# Swapping residues in a nanobody against a tail fiber assembly protein

The target is a tail fiber assembly protein from Pseudomonas.

Target sequence: MYKLTENPDAVIRLDDGSSIPRGHRWWDDYEAWLAGGNTPEPAFTDEELAAKAAAEAAAIESAWRDGEMQVAQQNVTAIDFGDESVPGTAAEWKAYWLELRAWKEGAEGWPDSAHRAARPA

Starting nanobody binder, numbered sequentially along the chain: QVQLVESGGGLVQAGGSLRLSCTASGRTFDDYLMAWFRQAPGKEREFLATVFWSGGNTYYMDSVKGRFTISRDKGKNTVYLQMDSLKPEDTAVYYCTARDFIYSEDEYWGQGTQVTVSS

Modelled complex:
């Protein structure tokens, strides 16, 4: 019984956990096993793939959120000291900042980027 | 009880450097803007620079940009103002402040430290 890995040139023999690279003498045993009509276990289960994708999306959303929170902080300060080039009001940017702070594990839609808060217009 | 205690002020010759410290205690400051203000005799209080405690984002007024650097050390609960290329016009009492980013009524001030720049 064998399991695929992320490396297409290596499989795991499940009986003893050996990693078997293409070109090793035991790779012939694996090919013979395949030829017998057998299918190796996937490198990742569907649950493992979903968890990996969710973790990657969460990292992206965290980085985006942290950058936007810095933009909001800077814009509130600029407005408070009279910079007329910044759109919106300090109150609107504070509200955006609060929405961003809540954008984390457990938030509705997390980590789907379609659920991101929008900057003040 | 919240306390902000400034130190590091003094007399320095024009062109010199000075580093102010502000040690904060009595609460957490995670959502606070830490800032430095100054007030020269007979003048209104002047905002100089701010740093957001948790993220470290900074903002500077043009009058001090390039000469002053605000920073903080979370481990020491301290805000710093590094002042370089000092001018006699920088002579003032310098105040450390802490203000909640959302609820600006929650604002704390230190007692101030005197900086005097001689020509």
């Amino acid at each position: 019984m064998y399991k695929l890995t992320e490396n297409p040139d290596a499989v795991i023999r499940l009986d003893d956990g050996s990693s078997i690279p293409r070109g090793h003498r035991w790779w012939d045993d694996y090919e013979a096993w395949l030829a017998g009509g057998n299918t190796p276990e996937p490198a990742f289960t569907d649950e493992e793939l979903a968890a990996k994708a969710a973790a990657e999306a969460a990292a992206i959303e965290s980085a985006w959120r942290d950058g936007e929170m810095q933009v909001a902080q800077q814009n509130v300060t600029a407005i408070d000291f009279g910079d007329e080039s910044v759109p919106g009001t300090a109150a609107e940017w504070k509200a955006y900042w609060l929405e961003l702070r809540a954008w984390k594990e457990g938030a509705e839609g997390w980590p789907d980027s379609a659920h991101r808060a929008a900057r003040p217009a | 009880q919240v306390q902000l205690v400034e130190s590091g002020g003094g007399l320095v010759q024009a062109g010199g450097s000075l580093r102010l410290s502000c040690t904060a205690s009595g609460r957490t400051f995670d959502d606070y803007l830490m800032a430095w203000f100054r007030q020269a005799p007979g003048k209104e209080r002047e905002f100089l620079a701010t740093v957001f405690w948790s993220g470290g984002n900074t903002y500077y007024m043009d009058s001090v940009k390039g000469r002053f650097t605000i920073s903080r050390d979370k481990g020491k609960n301290t805000v710093y103002l590094q002042m370089d290329s000092l001018k006699p016009e920088d002579t003032a009492v310098y105040y450390c402040t802490a203000r909640d980013f959302i609820y600006s009524e929650d604002e704390y001030w230190g007692q101030g430290t005197q900086v005097t720049v001689s020509s």

All structures and outcomes here are computed predictions about the interface, not measurements.

## Round 1

Problem: The binder's N57, in CDR2, rests against target Q70, while its D106, in CDR3, has no steady partner. Is N57D with D106Y a gain-of-affinity change?

Solution: No, predicted affinity falls, and the starting design remains the parent. The variant has no reliable bound position, so contacts cannot show whether one swap or the combination is responsible.

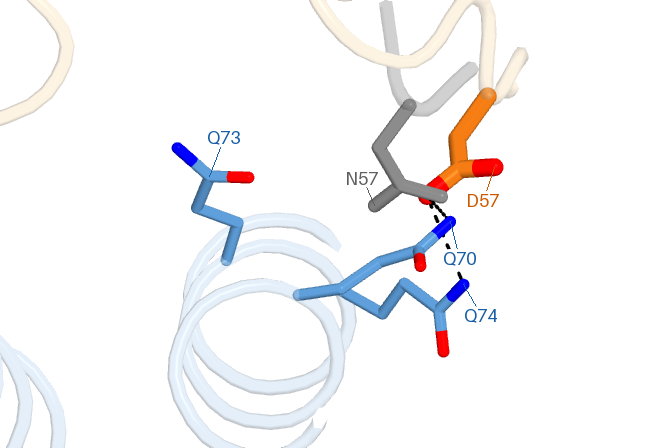
N57D beside target Q70, Q73 and Q74, with the old side chain gray, the new one orange and target residues blue. Here and below, any dashes link polar atoms that lie close in one sampled model; the text follows the consensus of the predictions, so the two can differ.

## Round 2

Problem: Binder L33 grazes target T77, and binder F52 packs against target Q73 and W97. Rank L33F plus F52M against the parent: which binds more strongly?

Solution: The parent is predicted to bind more strongly and is kept. The variant's placement is uncertain. Flexible methionine may replace a flat ring poorly beside target W97, though added bulk at binder position 33 could also matter.

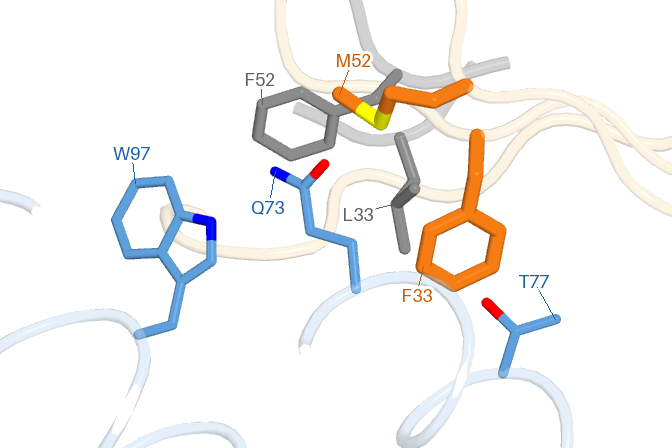
F52M and L33F with target Q73, T77 and W97.

## Round 3

Problem: In the binder's CDR2, F52 meets target Q73 and W97, and Y59 covers target T77 and A78. What would you expect from F52L with Y59L?

Solution: Expect weaker binding, so the parent stays. No dependable complex emerges. Leucine is hydrophobic but lacks a broad aromatic face, which suggests that shape matters at one or both positions.

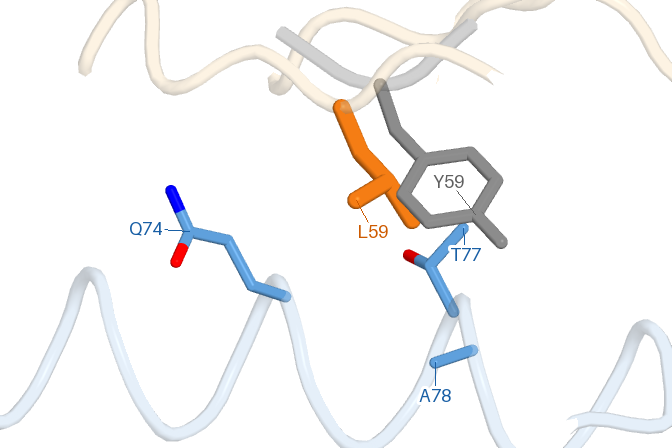
Y59L with target Q74, T77 and A78.

## Round 4

Problem: Binder N57 touches target Q70, and binder I102, in CDR3, lies against target K94, W97 and L98. Is the variant with N57D and I102L going to bind worse?

Solution: No, it is predicted to bind better, and it becomes the parent. L102 keeps the same partners, D57 brushes target Q70, Q73 and Q74, and binder T58 gains a backbone hydrogen bond to Q74. Leucine branches farther from the backbone than isoleucine and may fit this helix better, but the new bond could equally explain the gain.

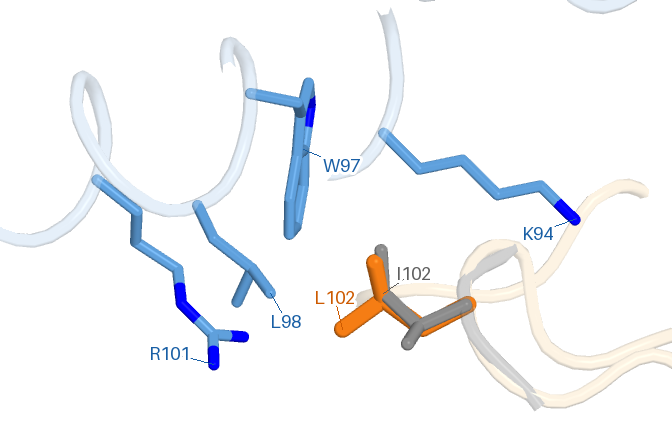
I102L with target K94, W97, L98 and R101.

## Round 5

Problem: Binder Y59 now lies over target Q74, T77 and A78, and binder L102 over target K94, W97 and L98. In which direction do Y59D and L102V push binding?

Solution: Sharply downward in the prediction, and both are dropped. The variant cannot be placed with confidence. Both swaps shorten packing side chains, and aspartate may also put a charge where little can compensate for it.

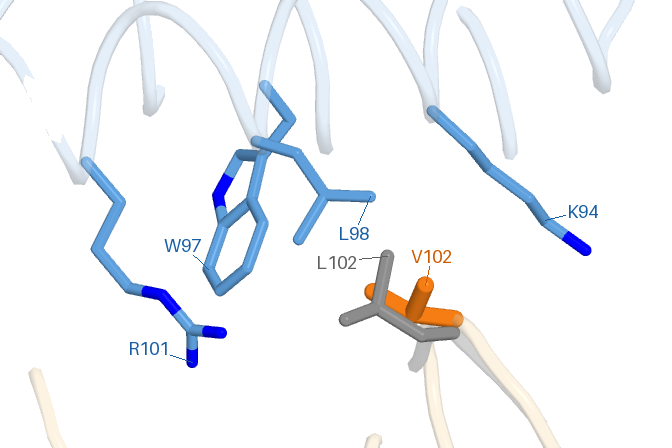
L102V with target K94, W97, L98 and R101.

## Round 6

Problem: Binder D31, in CDR1, touches target W97 and forms a salt bridge with target R101. Binder F52 meets target Q73 and W97. With D31W and F52K, is binding tightened or loosened?

Solution: Greatly loosened, by the look of the prediction, so the parent stands. No trustworthy pose results. Tryptophan cannot keep the salt bridge, and lysine replaces a packing ring with a positive charge; either could be costly.

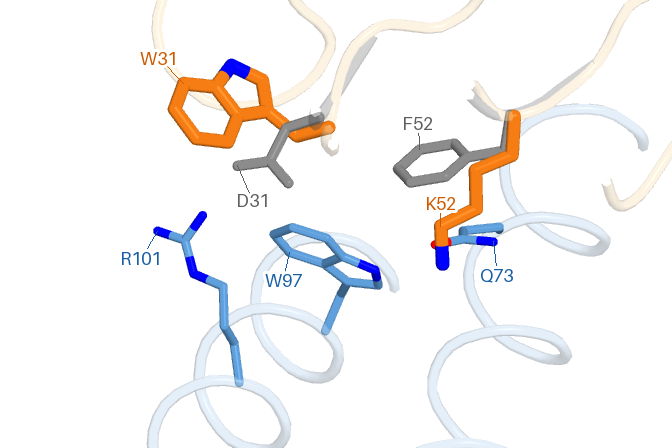
F52K and D31W laid onto the parent's pose, with target Q73, W97 and R101.

## Round 7

Problem: Binder L102 sits against target K94, W97 and L98, while binder S104 only skims K94. Is L102I with S104Y a gain-of-affinity change?

Solution: No, computed affinity drops steeply, and neither swap is kept. The binding geometry is unresolved. Isoleucine packed at this position in the starting design, which casts some suspicion on the bulky tyrosine, but the reversal may contribute too.

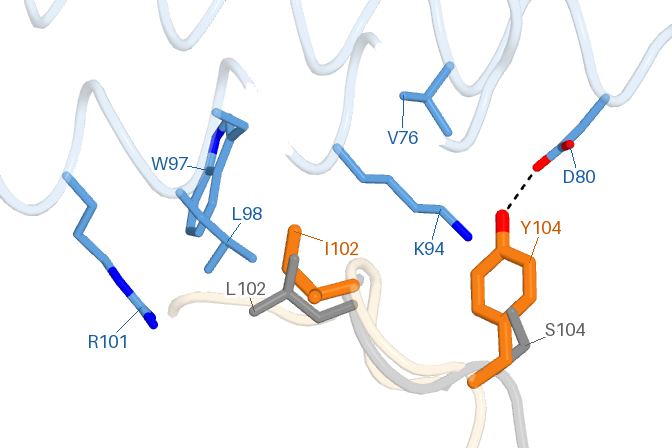
L102I and S104Y with target V76, D80, K94, W97, L98 and R101.

## Round 8

Problem: Binder Y59 covers target Q74, T77 and A78. Binder F101, in CDR3, nestles among target Q73, V76, K94 and W97. Which binds more strongly, the parent or the variant with Y59W and F101S?

Solution: The parent, by a wide predicted margin, and it carries on. The variant finds no convincing position. Small, polar serine probably leaves the phenylalanine's space unfilled, while the larger tryptophan may bring crowding of its own.

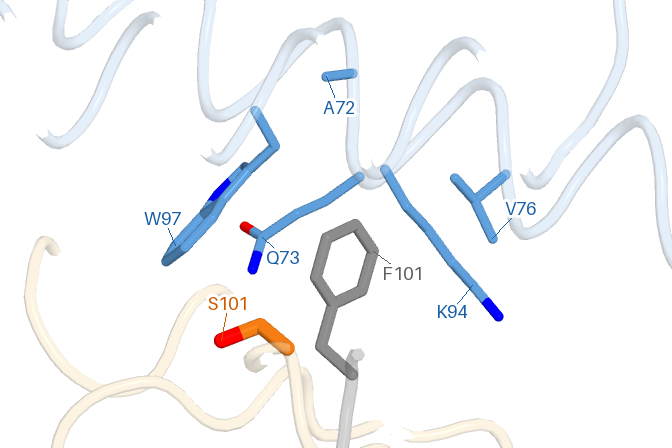
F101S with target A72, Q73, V76, K94 and W97.

## Round 9

Problem: Binder L33 just reaches target T77, and binder F52 leans on target Q73 and W97. What would you expect if L33V and F52L were applied?

Solution: Expect much weaker binding; the parent is retained. The modelled complex is unreliable. Both replacements are hydrophobic but smaller, so greasiness alone seems insufficient to preserve the fit.

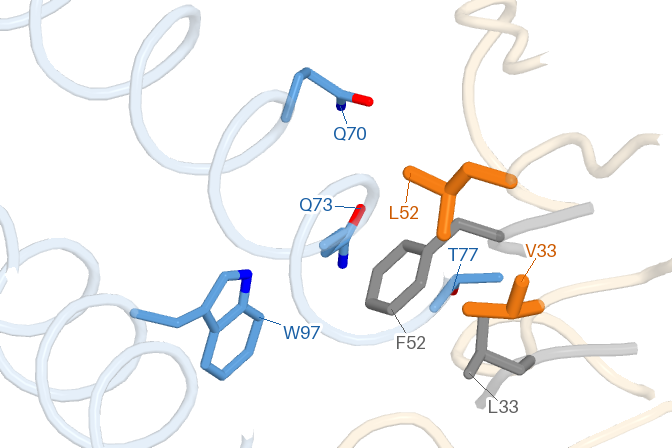
F52L and L33V with target Q70, Q73, T77 and W97.

## Round 10

Problem: Binder T58 has a backbone hydrogen bond to target Q74, and binder F101 contacts target Q73, V76, K94 and W97. Will the variant with T58L and F101Q bind worse?

Solution: Yes, far worse by prediction, and it is discarded. It has no clear docking position. Glutamine's polar amide is probably a poor substitute for a ring among nonpolar surfaces. A backbone bond need not depend on threonine, although leucine could alter the local conformation.

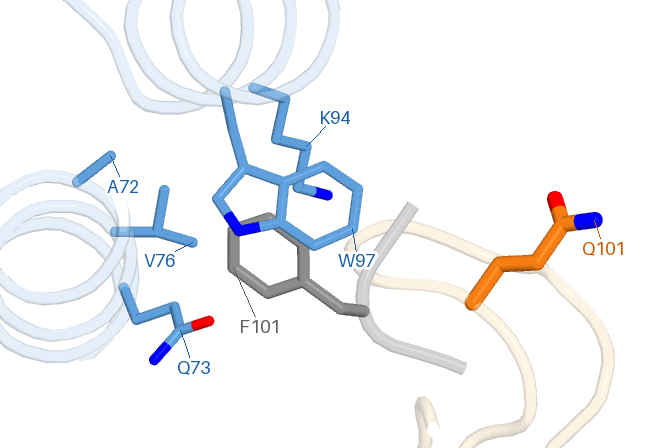
F101Q laid onto the parent's pose, with target A72, Q73, V76, K94 and W97.

## Round 11

Problem: The binder's F52 and F101 share target Q73 and W97, and F101 also reaches target V76 and K94. In which direction do F52M and F101L push binding?

Solution: Predicted binding goes far downward, leaving the parent in place. The variant's orientation is in doubt. Both sites stay hydrophobic, so the loss plausibly reflects the removal of flat rings around target W97.

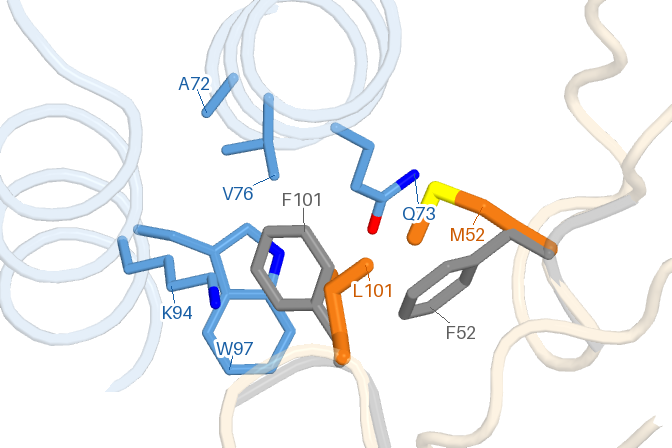
F101L and F52M laid onto the parent's pose, with target A72, Q73, V76, K94 and W97.

## Round 12

Problem: Neither Y103 nor D106, both in the binder's CDR3, holds a steady contact with the target. With Y103A and D106Y, is binding tightened or loosened?

Solution: Tightened, according to the prediction, and both swaps enter the parent. A103 makes a backbone hydrogen bond to target K94, and Y106 lightly touches target F81. Binder R99 also ends up near the like-charged K94.

Trimming an idle ring may let the loop's backbone settle closer, though neither swap is tested alone. D106Y was also part of the losing pair in round 1, so a pair's result is no verdict on each member.

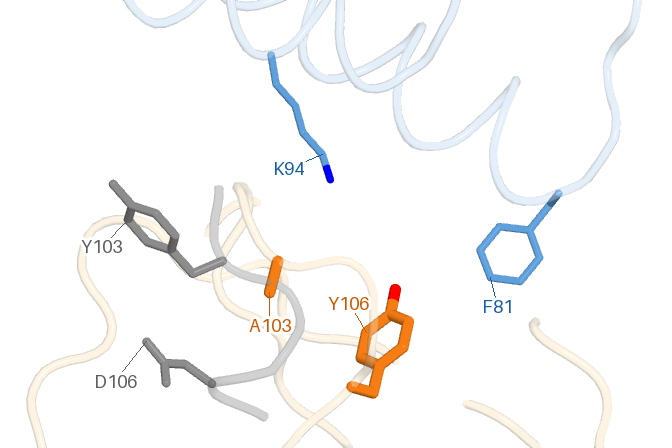
Y103A and D106Y with target F81 and K94.

## Round 13

Problem: Binder F101 fits among target Q73, V76, K94 and W97. Binder L102 contacts target K94, W97 and L98, now with a backbone hydrogen bond to K94. Is F101L with L102I a gain-of-affinity change?

Solution: No, modelled affinity is much lower, and the parent is unchanged. No credible bound arrangement appears. These swaps look conservative, but together they reshape neighboring side chains on the same target helix, where the fit may be exacting.

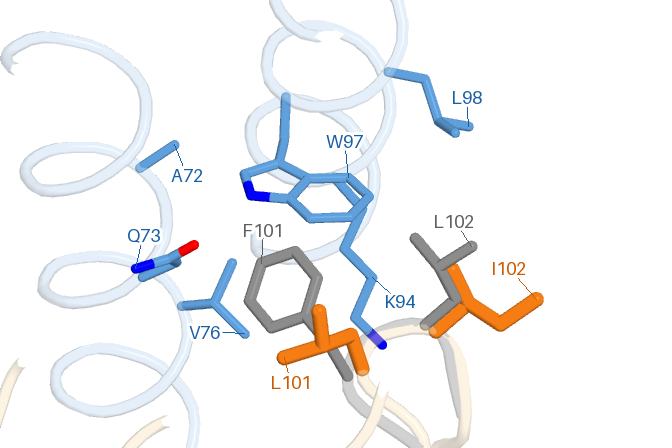
F101L and L102I laid onto the parent's pose, with target Q73, V76, K94, W97 and L98.

## Round 14

Problem: Binder F52 and F101 both press on target Q73 and W97, with F101 extending to target V76 and K94. Rank F52L plus F101L against the parent: which binds more strongly?

Solution: The parent is computed to be far stronger and stays. The variant cannot be reliably positioned. As in round 11, aliphatic side chains seem unable to replace this aromatic pair, though each ring's share is unknown.

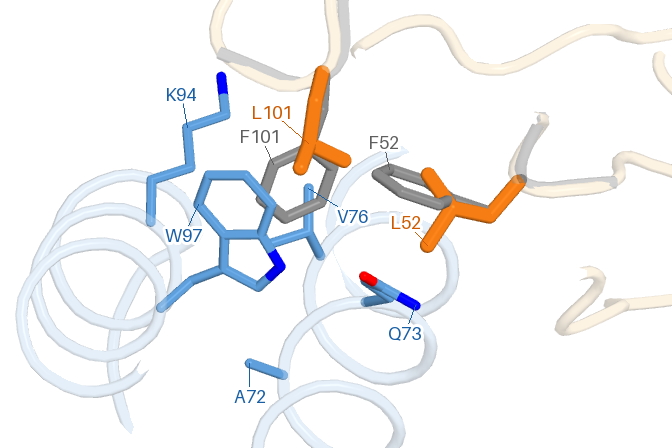
F101L and F52L laid onto the parent's pose, with target A72, Q73, V76, K94 and W97.

## Round 15

Problem: Binder L33 grazes target T77. Binder R99, in CDR3, forms a salt bridge with target D80 but lies near the positive target K94. What would you expect from L33F with R99I?

Solution: Expect much weaker binding; neither swap carries forward. The pose is uncertain. Isoleucine removes attraction and repulsion alike, and may suit these charged surroundings poorly. L33F, also present in round 2, might instead crowd the interface.

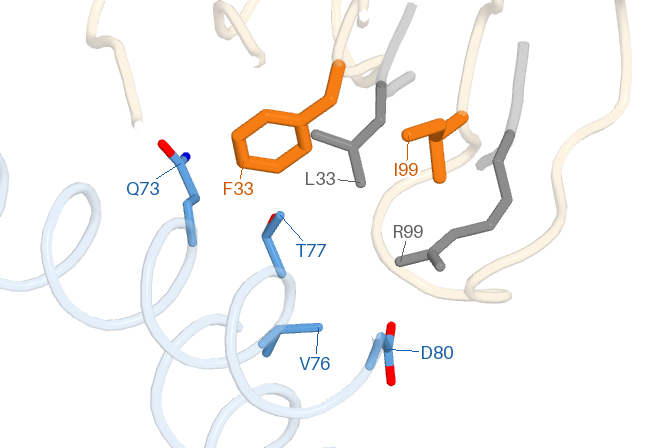
R99I and L33F with target Q73, V76, T77 and D80.

## Round 16

Problem: In the binder's CDR2, T50 skims target T77, while D57 now rests on target Q70 and hydrogen-bonds to target Q73. Is the variant with T50I and D57W going to bind worse?

Solution: Yes, far worse in the model, so the parent holds. I50 still only skims T77, while W57 lies against target Q74 and T77. Binder Y59 and M61 gain contact with target F81, but binder F47 loses T77, Y59 loses target A78, and binder T58 loses its bond to Q74. The large indole probably displaces its neighbors, although T50I may contribute.

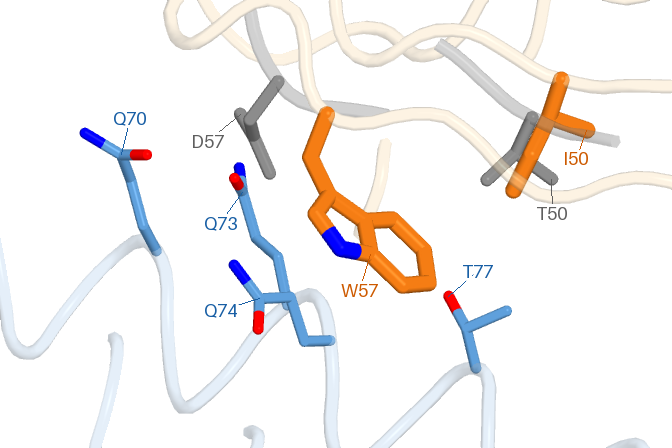
D57W and T50I with target Q70, Q73, Q74 and T77.

## Round 17

Problem: Binder F52 packs against target Q73 and W97, and binder T58 has its backbone bond to target Q74. In which direction do F52I and T58F push binding?

Solution: Steeply downward, as computed, and both are set aside. The binder shifts: I52 meets target Q73, Q74 and T77 but not W97, and F58 has no steady partner. Binder T50 and Y59 reach target F81, and binder S54 hydrogen-bonds to Q73. These gains apparently cannot repay the losses, which include binder D31's salt bridge to target R101 and the packing of binder F47 and D57 on target T77 and Q70, respectively.

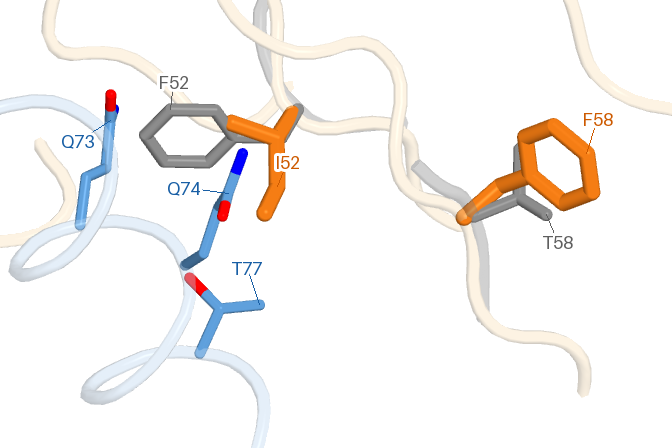
F52I and T58F with target Q73, Q74 and T77, the parent laid onto the variant's pose.

## Round 18

Problem: Binder T58 makes a backbone bond to target Q74, and binder Y59 covers target T77 and A78. With T58N and Y59W, is binding tightened or loosened?

Solution: Predicted binding is greatly loosened, and the parent continues. There is no dependable structure to inspect. Tryptophan may be too large for this helical surface, or threonine's branched side chain may help hold the local backbone in shape.

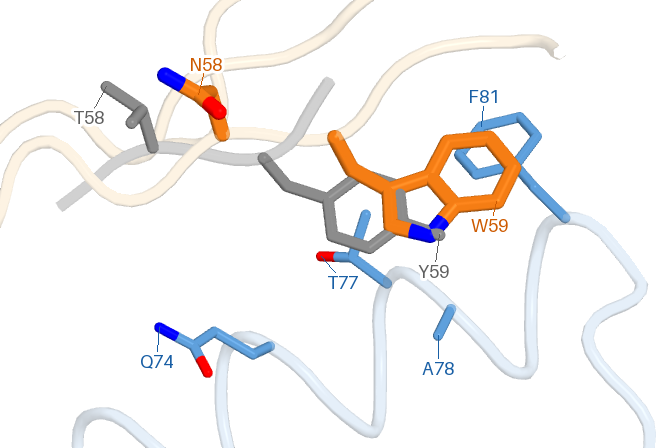
Y59W and T58N with target Q74, T77, A78 and F81.

## Round 19

Problem: Binder D57 touches target Q70 and hydrogen-bonds to target Q73. Binder R99 pairs with target D80 while sitting near target K94. Is D57A with R99K a gain-of-affinity change?

Solution: Yes, predicted affinity improves, and both swaps are kept. A57 still touches Q70 but loses the hydrogen bond. K99 loses the salt bridge and remains near K94, while binder Y106 now packs against target F81.

The contacts do not fully explain this gain. Polar bonds must repay the cost of shedding water, so those lost may have been worth less than the firmer aromatic contact.

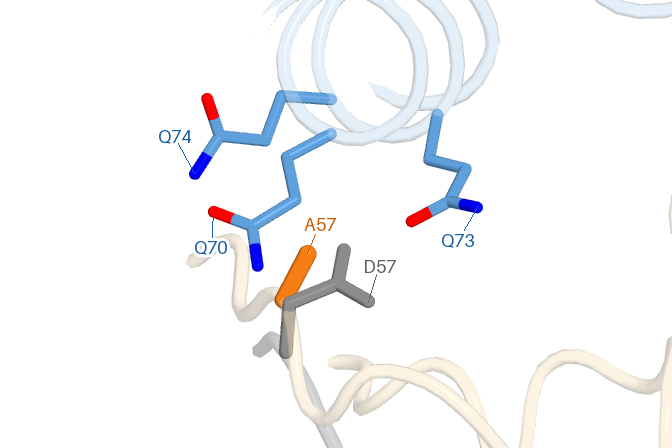
D57A with target Q70, Q73 and Q74.

## The resulting design

The best design is that of round 19, predicted to bind far better than the start. It carries N57A, R99K, I102L, Y103A and D106Y.

Final sequence: QVQLVESGGGLVQAGGSLRLSCTASGRTFDDYLMAWFRQAPGKEREFLATVFWSGGATYYMDSVKGRFTISRDKGKNTVYLQMDSLKPEDTAVYYCTAKDFLASEYEYWGQGTQVTVSS

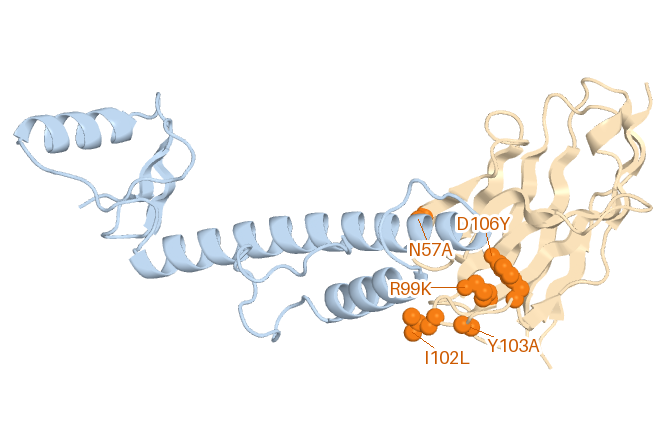
The whole final complex, with the target pale blue, the binder pale orange and side chains that differ from the start as orange spheres.

## What this target wants from a binder

The predictions favor well-fitted hydrophobic packing around target W97. On the binder, that means phenylalanines at 52 and 101, leucine at 102 reaching target K94 and L98, and D31 pairing with target R101. A second patch, target T77, A78 and F81, is covered by the binder's aromatic Y59, Y106 and framework residues F37 and F47.

They also favor small side chains beside backbone hydrogen bonds. The binder's A57 sits next to T58, which bonds to target Q74, and its A103 joins L102 in bonding to target K94. At binder position 99, lysine is accepted even without a salt bridge.

The predictions disfavor designs that remove the rings at binder positions 52, 59 or 101, enlarge Y59 to tryptophan, replace T58, or put bulky aromatics at 31, 33, 57 or 104. Because every swap comes with a partner, these preferences are inferences from pairs, best supported at 52 and 101, where several different replacements all accompany weaker predicted binding.